# Mutating an antibody Fv against a DUF285 protein

The target is a DUF285 domain-containing protein from Phocaeicola.

Target sequence: MSKLYKPGSLKELRELVNNETVCLGDIDTSLITDMSWLFCDSKRTDFDGLETWDTSHVTTMERMFLRAKYFNHPIGNWDVSSVTNMECIFCGCSNFISR

Starting Fv, numbered sequentially along each chain: VH: QVQLQQSGPGLVKPSGTLSLTCAVSGASITDYLGWSWVRQSPGRGLEWIGGINLLRYAIYSPSLKSRVTMSVDQPKNQFSLHLTSVTAADTAVYYCARGNGLFDYWGQGTLVTVSS VL: DIQLTQSPSSLSVSVGDRVTITCRASQAIDDDLAWYQQKPGKAPKLLLYAVDDLQSGVPSRFSGSGSGTDFTLTISSLQPEDFATYYCQHYYGYTFFGGGTKVEIK

All structures and binding changes here are computed predictions, not experimental observations.

## Heavy-chain Asp31Phe + light-chain Tyr94Asn

Heavy-chain Asp31 forms a salt bridge with target Arg99 and a backbone hydrogen bond with Ile97; light-chain Tyr94 grazes target Glu87. The change is predicted to hurt binding. Phe31 only brushes target Asn72, and Asn94 makes no lasting contact. Losing the aspartate's polar links may explain the drop.

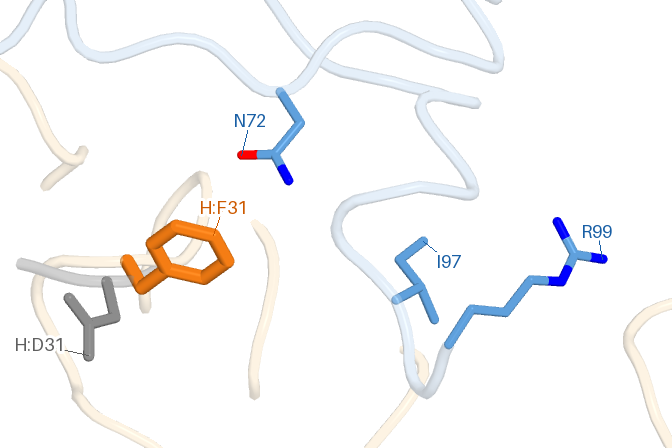
Heavy-chain Asp31Phe (old side chain gray, new orange) with target Asn72, Ile97 and Arg99 (blue). Dashes in these pictures mark polar contacts in a single prediction; the text follows the consensus of the predictions, so the two can differ.

## Heavy-chain Leu55Ala + light-chain Gly93Phe

Heavy-chain Leu55 rests against target Ile75, Gly76, Trp78, Val80 and Met86; light-chain Gly93 skims target Cys88 and Cys91. The computed call is strongly unfavorable. No reliable complex emerges, possibly because alanine is too small to cover that hydrophobic patch.

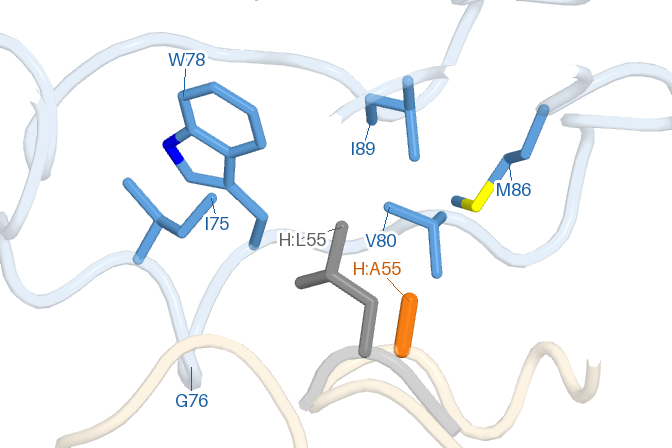
Heavy-chain Leu55Ala with target Ile75, Trp78, Val80 and Met86.

## Light-chain Gly93Phe + Tyr94Arg

Both original residues touch the target lightly, Gly93 at Cys88 and Cys91, Tyr94 at Glu87. With the mutations in place, predicted binding about matches the parent, still the starting design. Phe93 meets both cysteines, but Arg94 finds no partner, the pose shifts and the salt bridge to target Arg99 breaks. Gains and losses may cancel.

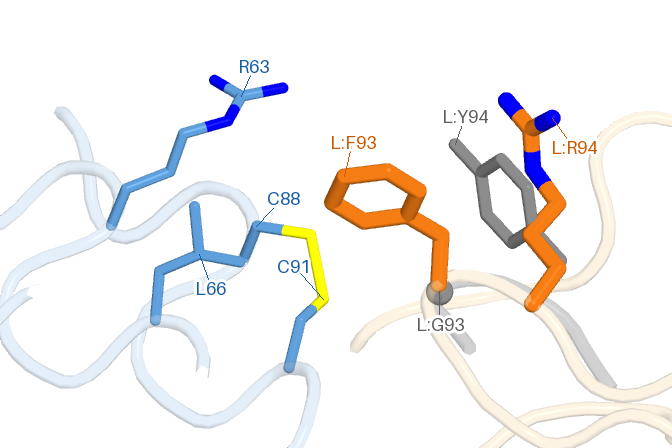
Light-chain Gly93Phe + Tyr94Arg near target Cys88 and Cys91, with the parent overlaid on the new pose.

## Heavy-chain Leu33Pro + Ile59Phe

Leu33 contacts target Phe71, Phe90, Asn95 and Ile97, bonding backbone to backbone with Asn95; Ile59 grazes target Met86 through Cys88. Introduced into the parent, the pair produces a predicted loss in binding. Pro33 barely reaches the target, and Phe59 has no stable contact. Proline lacks an amide hydrogen and restricts the loop, which could explain the vanished backbone bond.

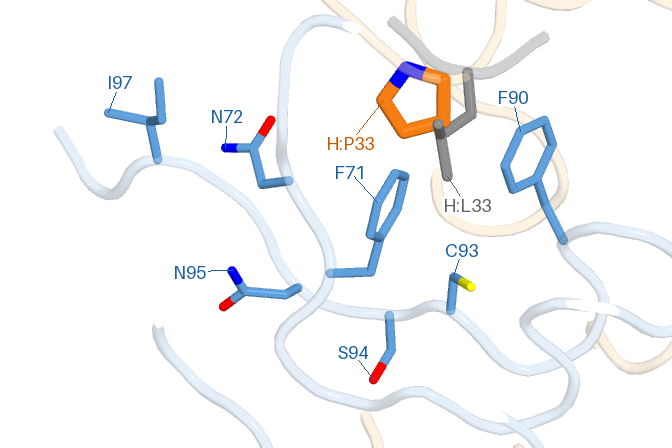
Heavy-chain Leu33Pro with target Phe71, Phe90 and Asn95.

## Heavy-chain Thr30Tyr + Arg98Gln

Thr30 hydrogen-bonds to target Arg99, and Arg98 brushes target Asn95. The change is neutral for predicted binding. Tyr30 loses those bonds and Gln98 stays peripheral, while heavy-chain Arg56 gains a possibly compensating bond to the target's Gly76 backbone.

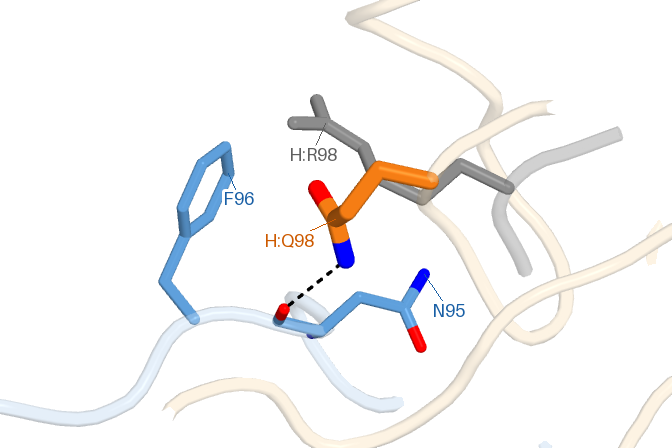
Heavy-chain Arg98Gln with target Asn95 and Phe96.

## Heavy-chain Asp31Lys + Leu55Phe

Asp31 holds target Ile97 and Arg99, while Leu55 covers the patch around target Trp78. With both mutations, modelled binding is about the same as for the parent, which remains the starting design. Lys31 disengages, Phe55 covers the same patch, and light-chain Tyr49 reaches target Ser94. The added packing may offset the lost salt bridge.

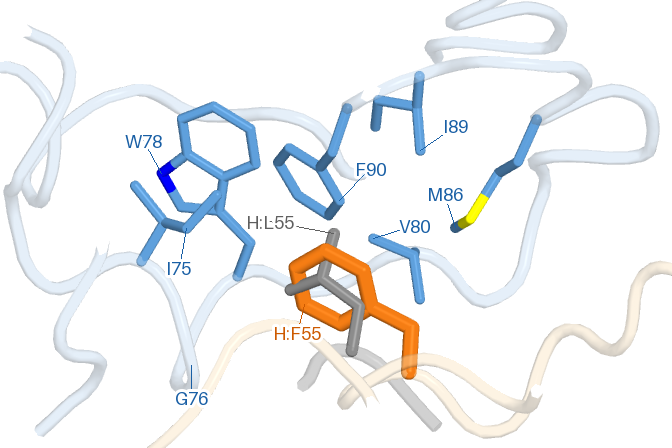
Heavy-chain Leu55Phe with target Ile75, Trp78, Val80 and Met86.

## Heavy-chain Leu33Tyr + Leu55Phe

Leu33 sits against target Phe71, Phe90, Asn95 and Ile97, and Leu55 against the hydrophobic patch. Together the mutations produce a predicted gain in binding, and this variant becomes the parent.

Tyr33 contacts target Phe71, Asn72, Ile75, Phe90 and Phe96 and hydrogen-bonds to the His73 backbone. Phe55 keeps the patch, though the salt bridge to target Arg99 goes. Tyrosine plausibly suits this site because it offers a ring to aromatic neighbors and a hydroxyl to exposed backbone, but neither mutation is tested alone.

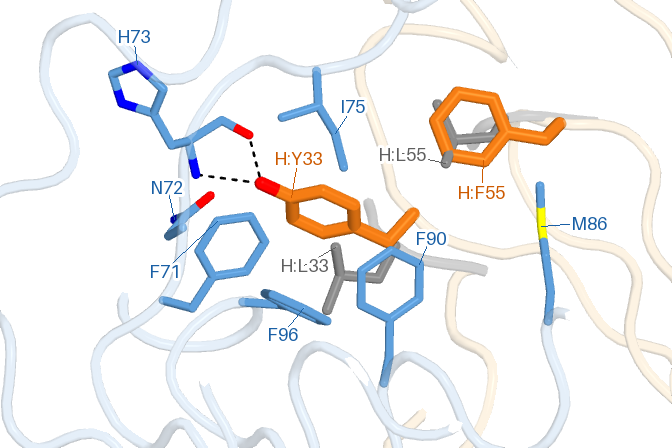
Heavy-chain Leu33Tyr + Leu55Phe with target Phe71, His73, Met86 and Phe90.

## Heavy-chain Asn53Tyr + light-chain Tyr49Glu

Heavy-chain Asn53 skims target Met86 and Ile89; light-chain Tyr49, a framework residue, lies against target Ser94 and Ile97. The change is predicted to hurt binding badly. The Fv cannot be placed reliably, so crowding by Tyr53 and lost packing at Glu49 are only conjectures.

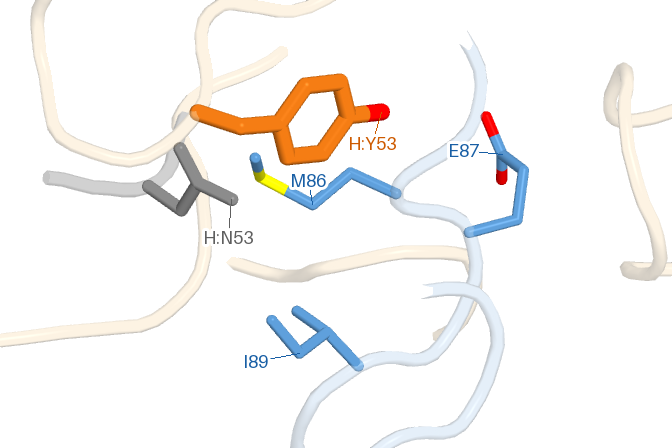
Heavy-chain Asn53Tyr with target Met86, Glu87 and Ile89.

## Light-chain Asp31Glu + Ser56Tyr

Asp31 forms a salt bridge with target Lys69, while Ser56 has no consistent partner. The computed verdict on binding is neutral, and the parent stays. Glu31 loses the bridge, but Tyr56 meets target Arg99 and heavy-chain Asp104 bonds to target Ser98, apparently an even trade.

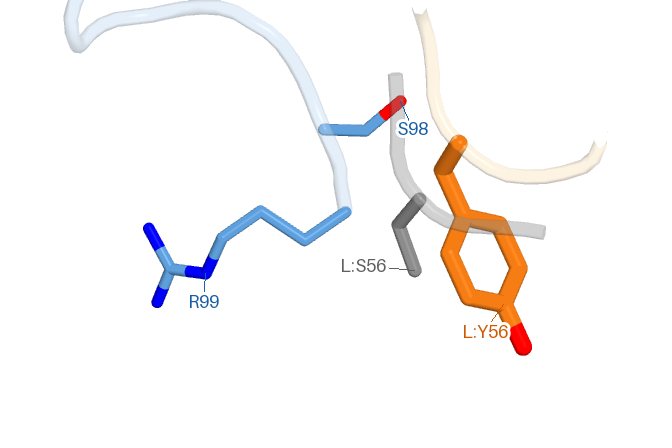
Light-chain Ser56Tyr with target Ser98 and Arg99.

## Heavy-chain Phe55Met + light-chain Tyr49Trp

Heavy-chain Phe55 covers the hydrophobic patch; light-chain Tyr49 contacts target Ser94 and Ile97. With these mutations, predicted binding is far weaker than for the parent. Met55 retains most of the patch, but Trp49 only grazes target Gly92. The pose shifts, and contacts with target Ile75, Cys91 and Ser94 disappear as others form. Either the flexible methionine or the bulkier tryptophan could be responsible.

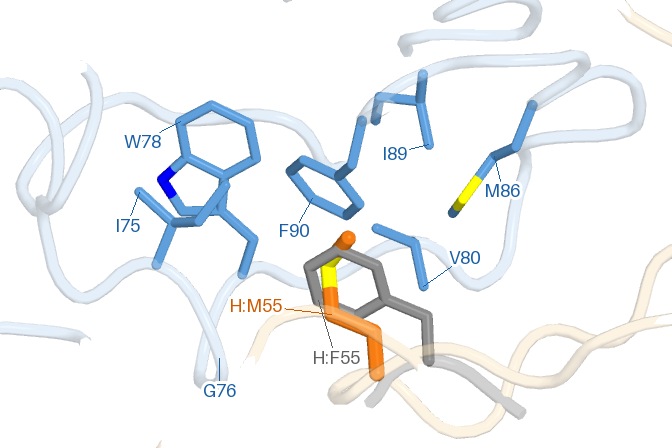
Heavy-chain Phe55Met with target Ile75, Trp78, Met86 and Phe90.

## Heavy-chain Asn53Trp + Leu54Thr

Asn53 lightly touches target Met86 and Ile89, and Leu54 leans on target Ile75 and Phe90. Introduced into the parent, the pair produces a large predicted loss in binding. Trp53 reaches target Phe90, but Thr54 disengages, Tyr33 loses its bond to target His73, and Phe55 leaves target Trp78. Moving bulk along this loop seems to unseat both aromatic anchors.

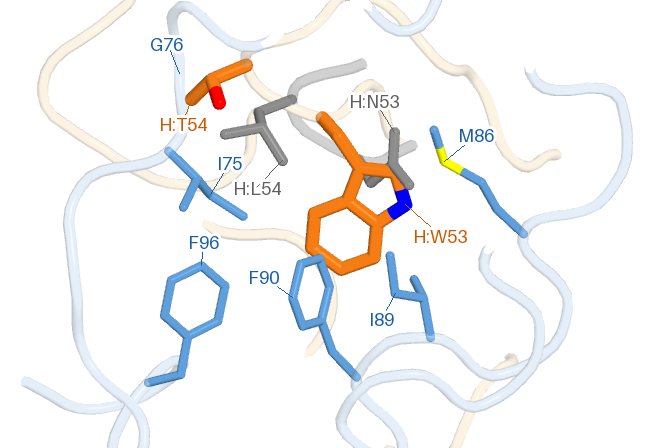
Heavy-chain Asn53Trp + Leu54Thr with target Ile75, Met86 and Phe90.

## Heavy-chain Arg98Asp + light-chain Gly93Ser

Heavy-chain Arg98 sits near another positive charge, target Arg99; light-chain Gly93 skims target Cys88 and Cys91. The change is predicted to help binding greatly, and both mutations carry forward.

Asp98 hydrogen-bonds to target Asn95, and Ser93 to target Arg63 and Glu87. In the shifted pose, heavy-chain Asp31 again holds target Ile97 and Arg99, although some packing on target Ser94 and Ile75 is lost. Relieved repulsion and new hydrogen bonds probably both contribute, in unknown shares.

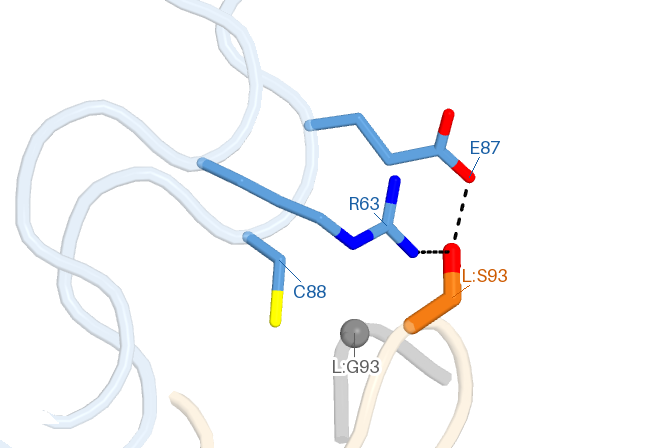
Light-chain Gly93Ser near target Arg63 and Glu87, with the parent overlaid on the new pose.

## Heavy-chain Leu102Phe + light-chain Tyr92Gln

Heavy-chain Leu102 bonds through its backbone to target Asn95; light-chain Tyr92 hydrogen-bonds to target Arg63 and rests against it and Leu66. The computed call is favorable, making this variant the parent. Both hydrogen bonds survive, Phe102 adds contact with target Gly92, and Gln92 now lies against target Cys88. Glycine leaves backbone exposed, which may offer the ring a flat surface, though either mutation could supply the gain.

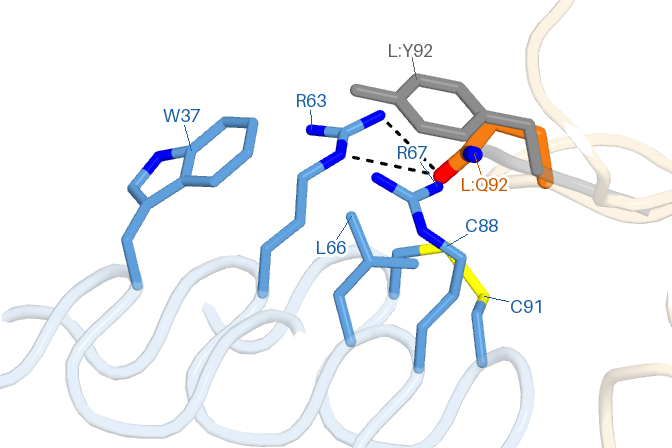
Light-chain Tyr92Gln with target Arg63, Leu66 and Cys88.

## Heavy-chain Leu54His + Tyr57Gly

Leu54 contacts target Phe90; Tyr57 covers target Asn85 and Met86 and bonds to the latter's backbone. With both replaced, expected binding is far weaker than for the parent. No dependable pose results. Removing the tyrosine side chain while making a hydrophobic contact polar is a plausible cause.

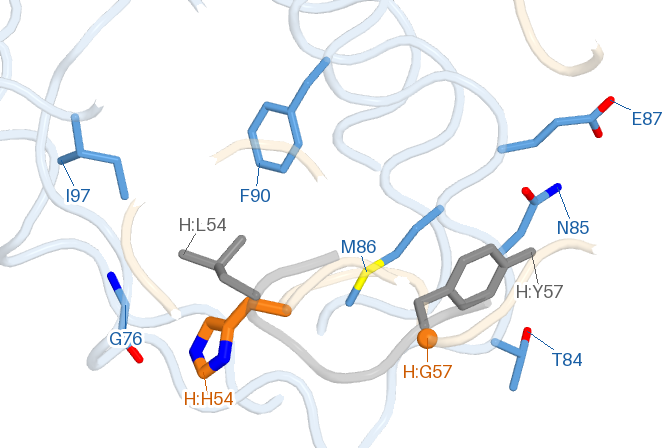
Heavy-chain Leu54His + Tyr57Gly overlaid on the parent's pose, with target Asn85, Met86 and Phe90.

## Heavy-chain Leu54His + Phe55Glu

Leu54 meets target Phe90, beside Phe55 on the hydrophobic patch. Introduced into the parent, the mutations produce a large loss in predicted binding. The placement is too uncertain to assign contacts, but burying glutamate's charge against nonpolar residues would probably be costly.

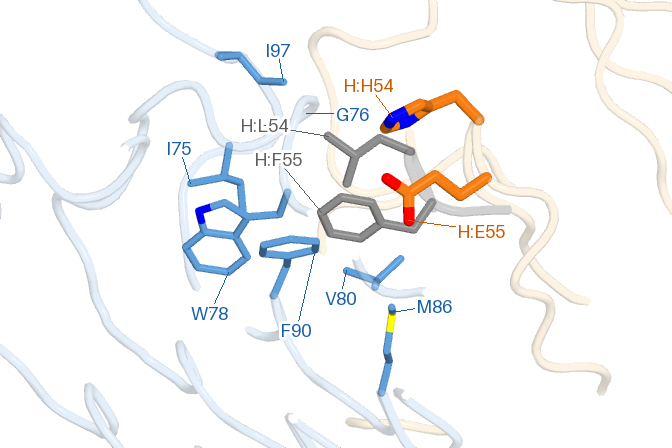
Heavy-chain Leu54His + Phe55Glu overlaid on the parent's pose, with target Trp78, Met86 and Phe90.

## Heavy-chain Tyr33Ile + light-chain Tyr91Leu

Heavy-chain Tyr33 nestles among target Phe71, Phe90 and Phe96 and bonds to the backbones of Asn72, His73 and Asn95; light-chain Tyr91 grazes target Gly92. The change is predicted to hurt binding. Ile33 keeps only target Phe90, Asn95 and Ile97, Leu91 has no lasting contact, and light-chain Asp32 loses its salt bridge to target Arg67. Shorter and lacking a hydroxyl, isoleucine likely cannot span the site.

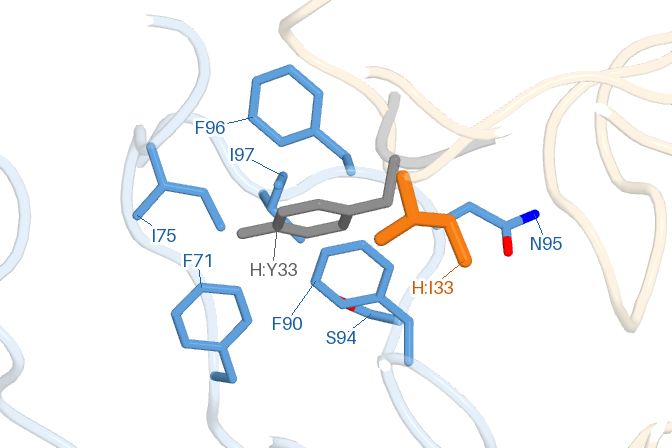
Heavy-chain Tyr33Ile with target Phe71, Phe90, Asn95 and Phe96.

## What the predictions favor

The best design carries heavy-chain Leu33Tyr + Leu55Phe + Arg98Asp + Leu102Phe and light-chain Tyr92Gln + Gly93Ser, and is predicted to bind far better than the start.

Final sequence: VH: QVQLQQSGPGLVKPSGTLSLTCAVSGASITDYYGWSWVRQSPGRGLEWIGGINLFRYAIYSPSLKSRVTMSVDQPKNQFSLHLTSVTAADTAVYYCADGNGFFDYWGQGTLVTVSS VL: DIQLTQSPSSLSVSVGDRVTITCRASQAIDDDLAWYQQKPGKAPKLLLYAVDDLQSGVPSRFSGSGSGTDFTLTISSLQPEDFATYYCQHYQSYTFFGGGTKVEIK

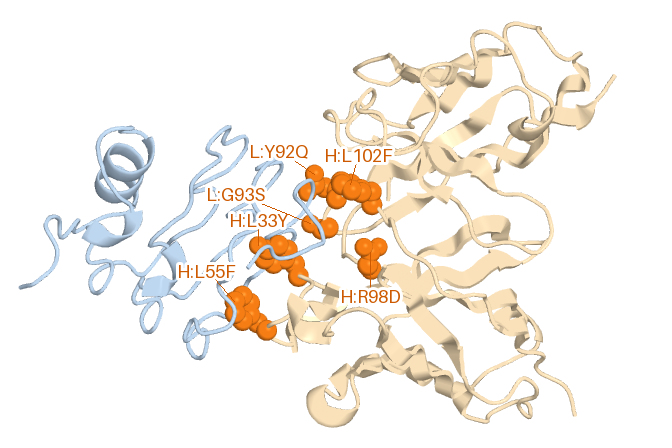
The final complex, target pale blue and binder pale orange, with mutated side chains as orange spheres.

On the heavy chain, the predictions favor two aromatic anchors: Tyr33 among the target's phenylalanines and Phe55 on its Trp78 patch, supported by hydrophobic Leu54 and aromatic Tyr57. Asp31, Tyr32, Asp98 and Phe102 hold the target's Asn95 to Ile97 stretch through packing and hydrogen bonds.

On the light chain, they favor polar partners: Gln92 and Ser93 for target Arg63, the serine also for Glu87, and aspartates at 30, 32 and 53 for target Arg67 and Lys69.

Because the mutations come in pairs, the warnings are tentative. Avoid heavy-chain proline or isoleucine at 33, bulky rings at 53, polar residues at 54, tiny or charged residues at 55, and positive charge near target Arg99.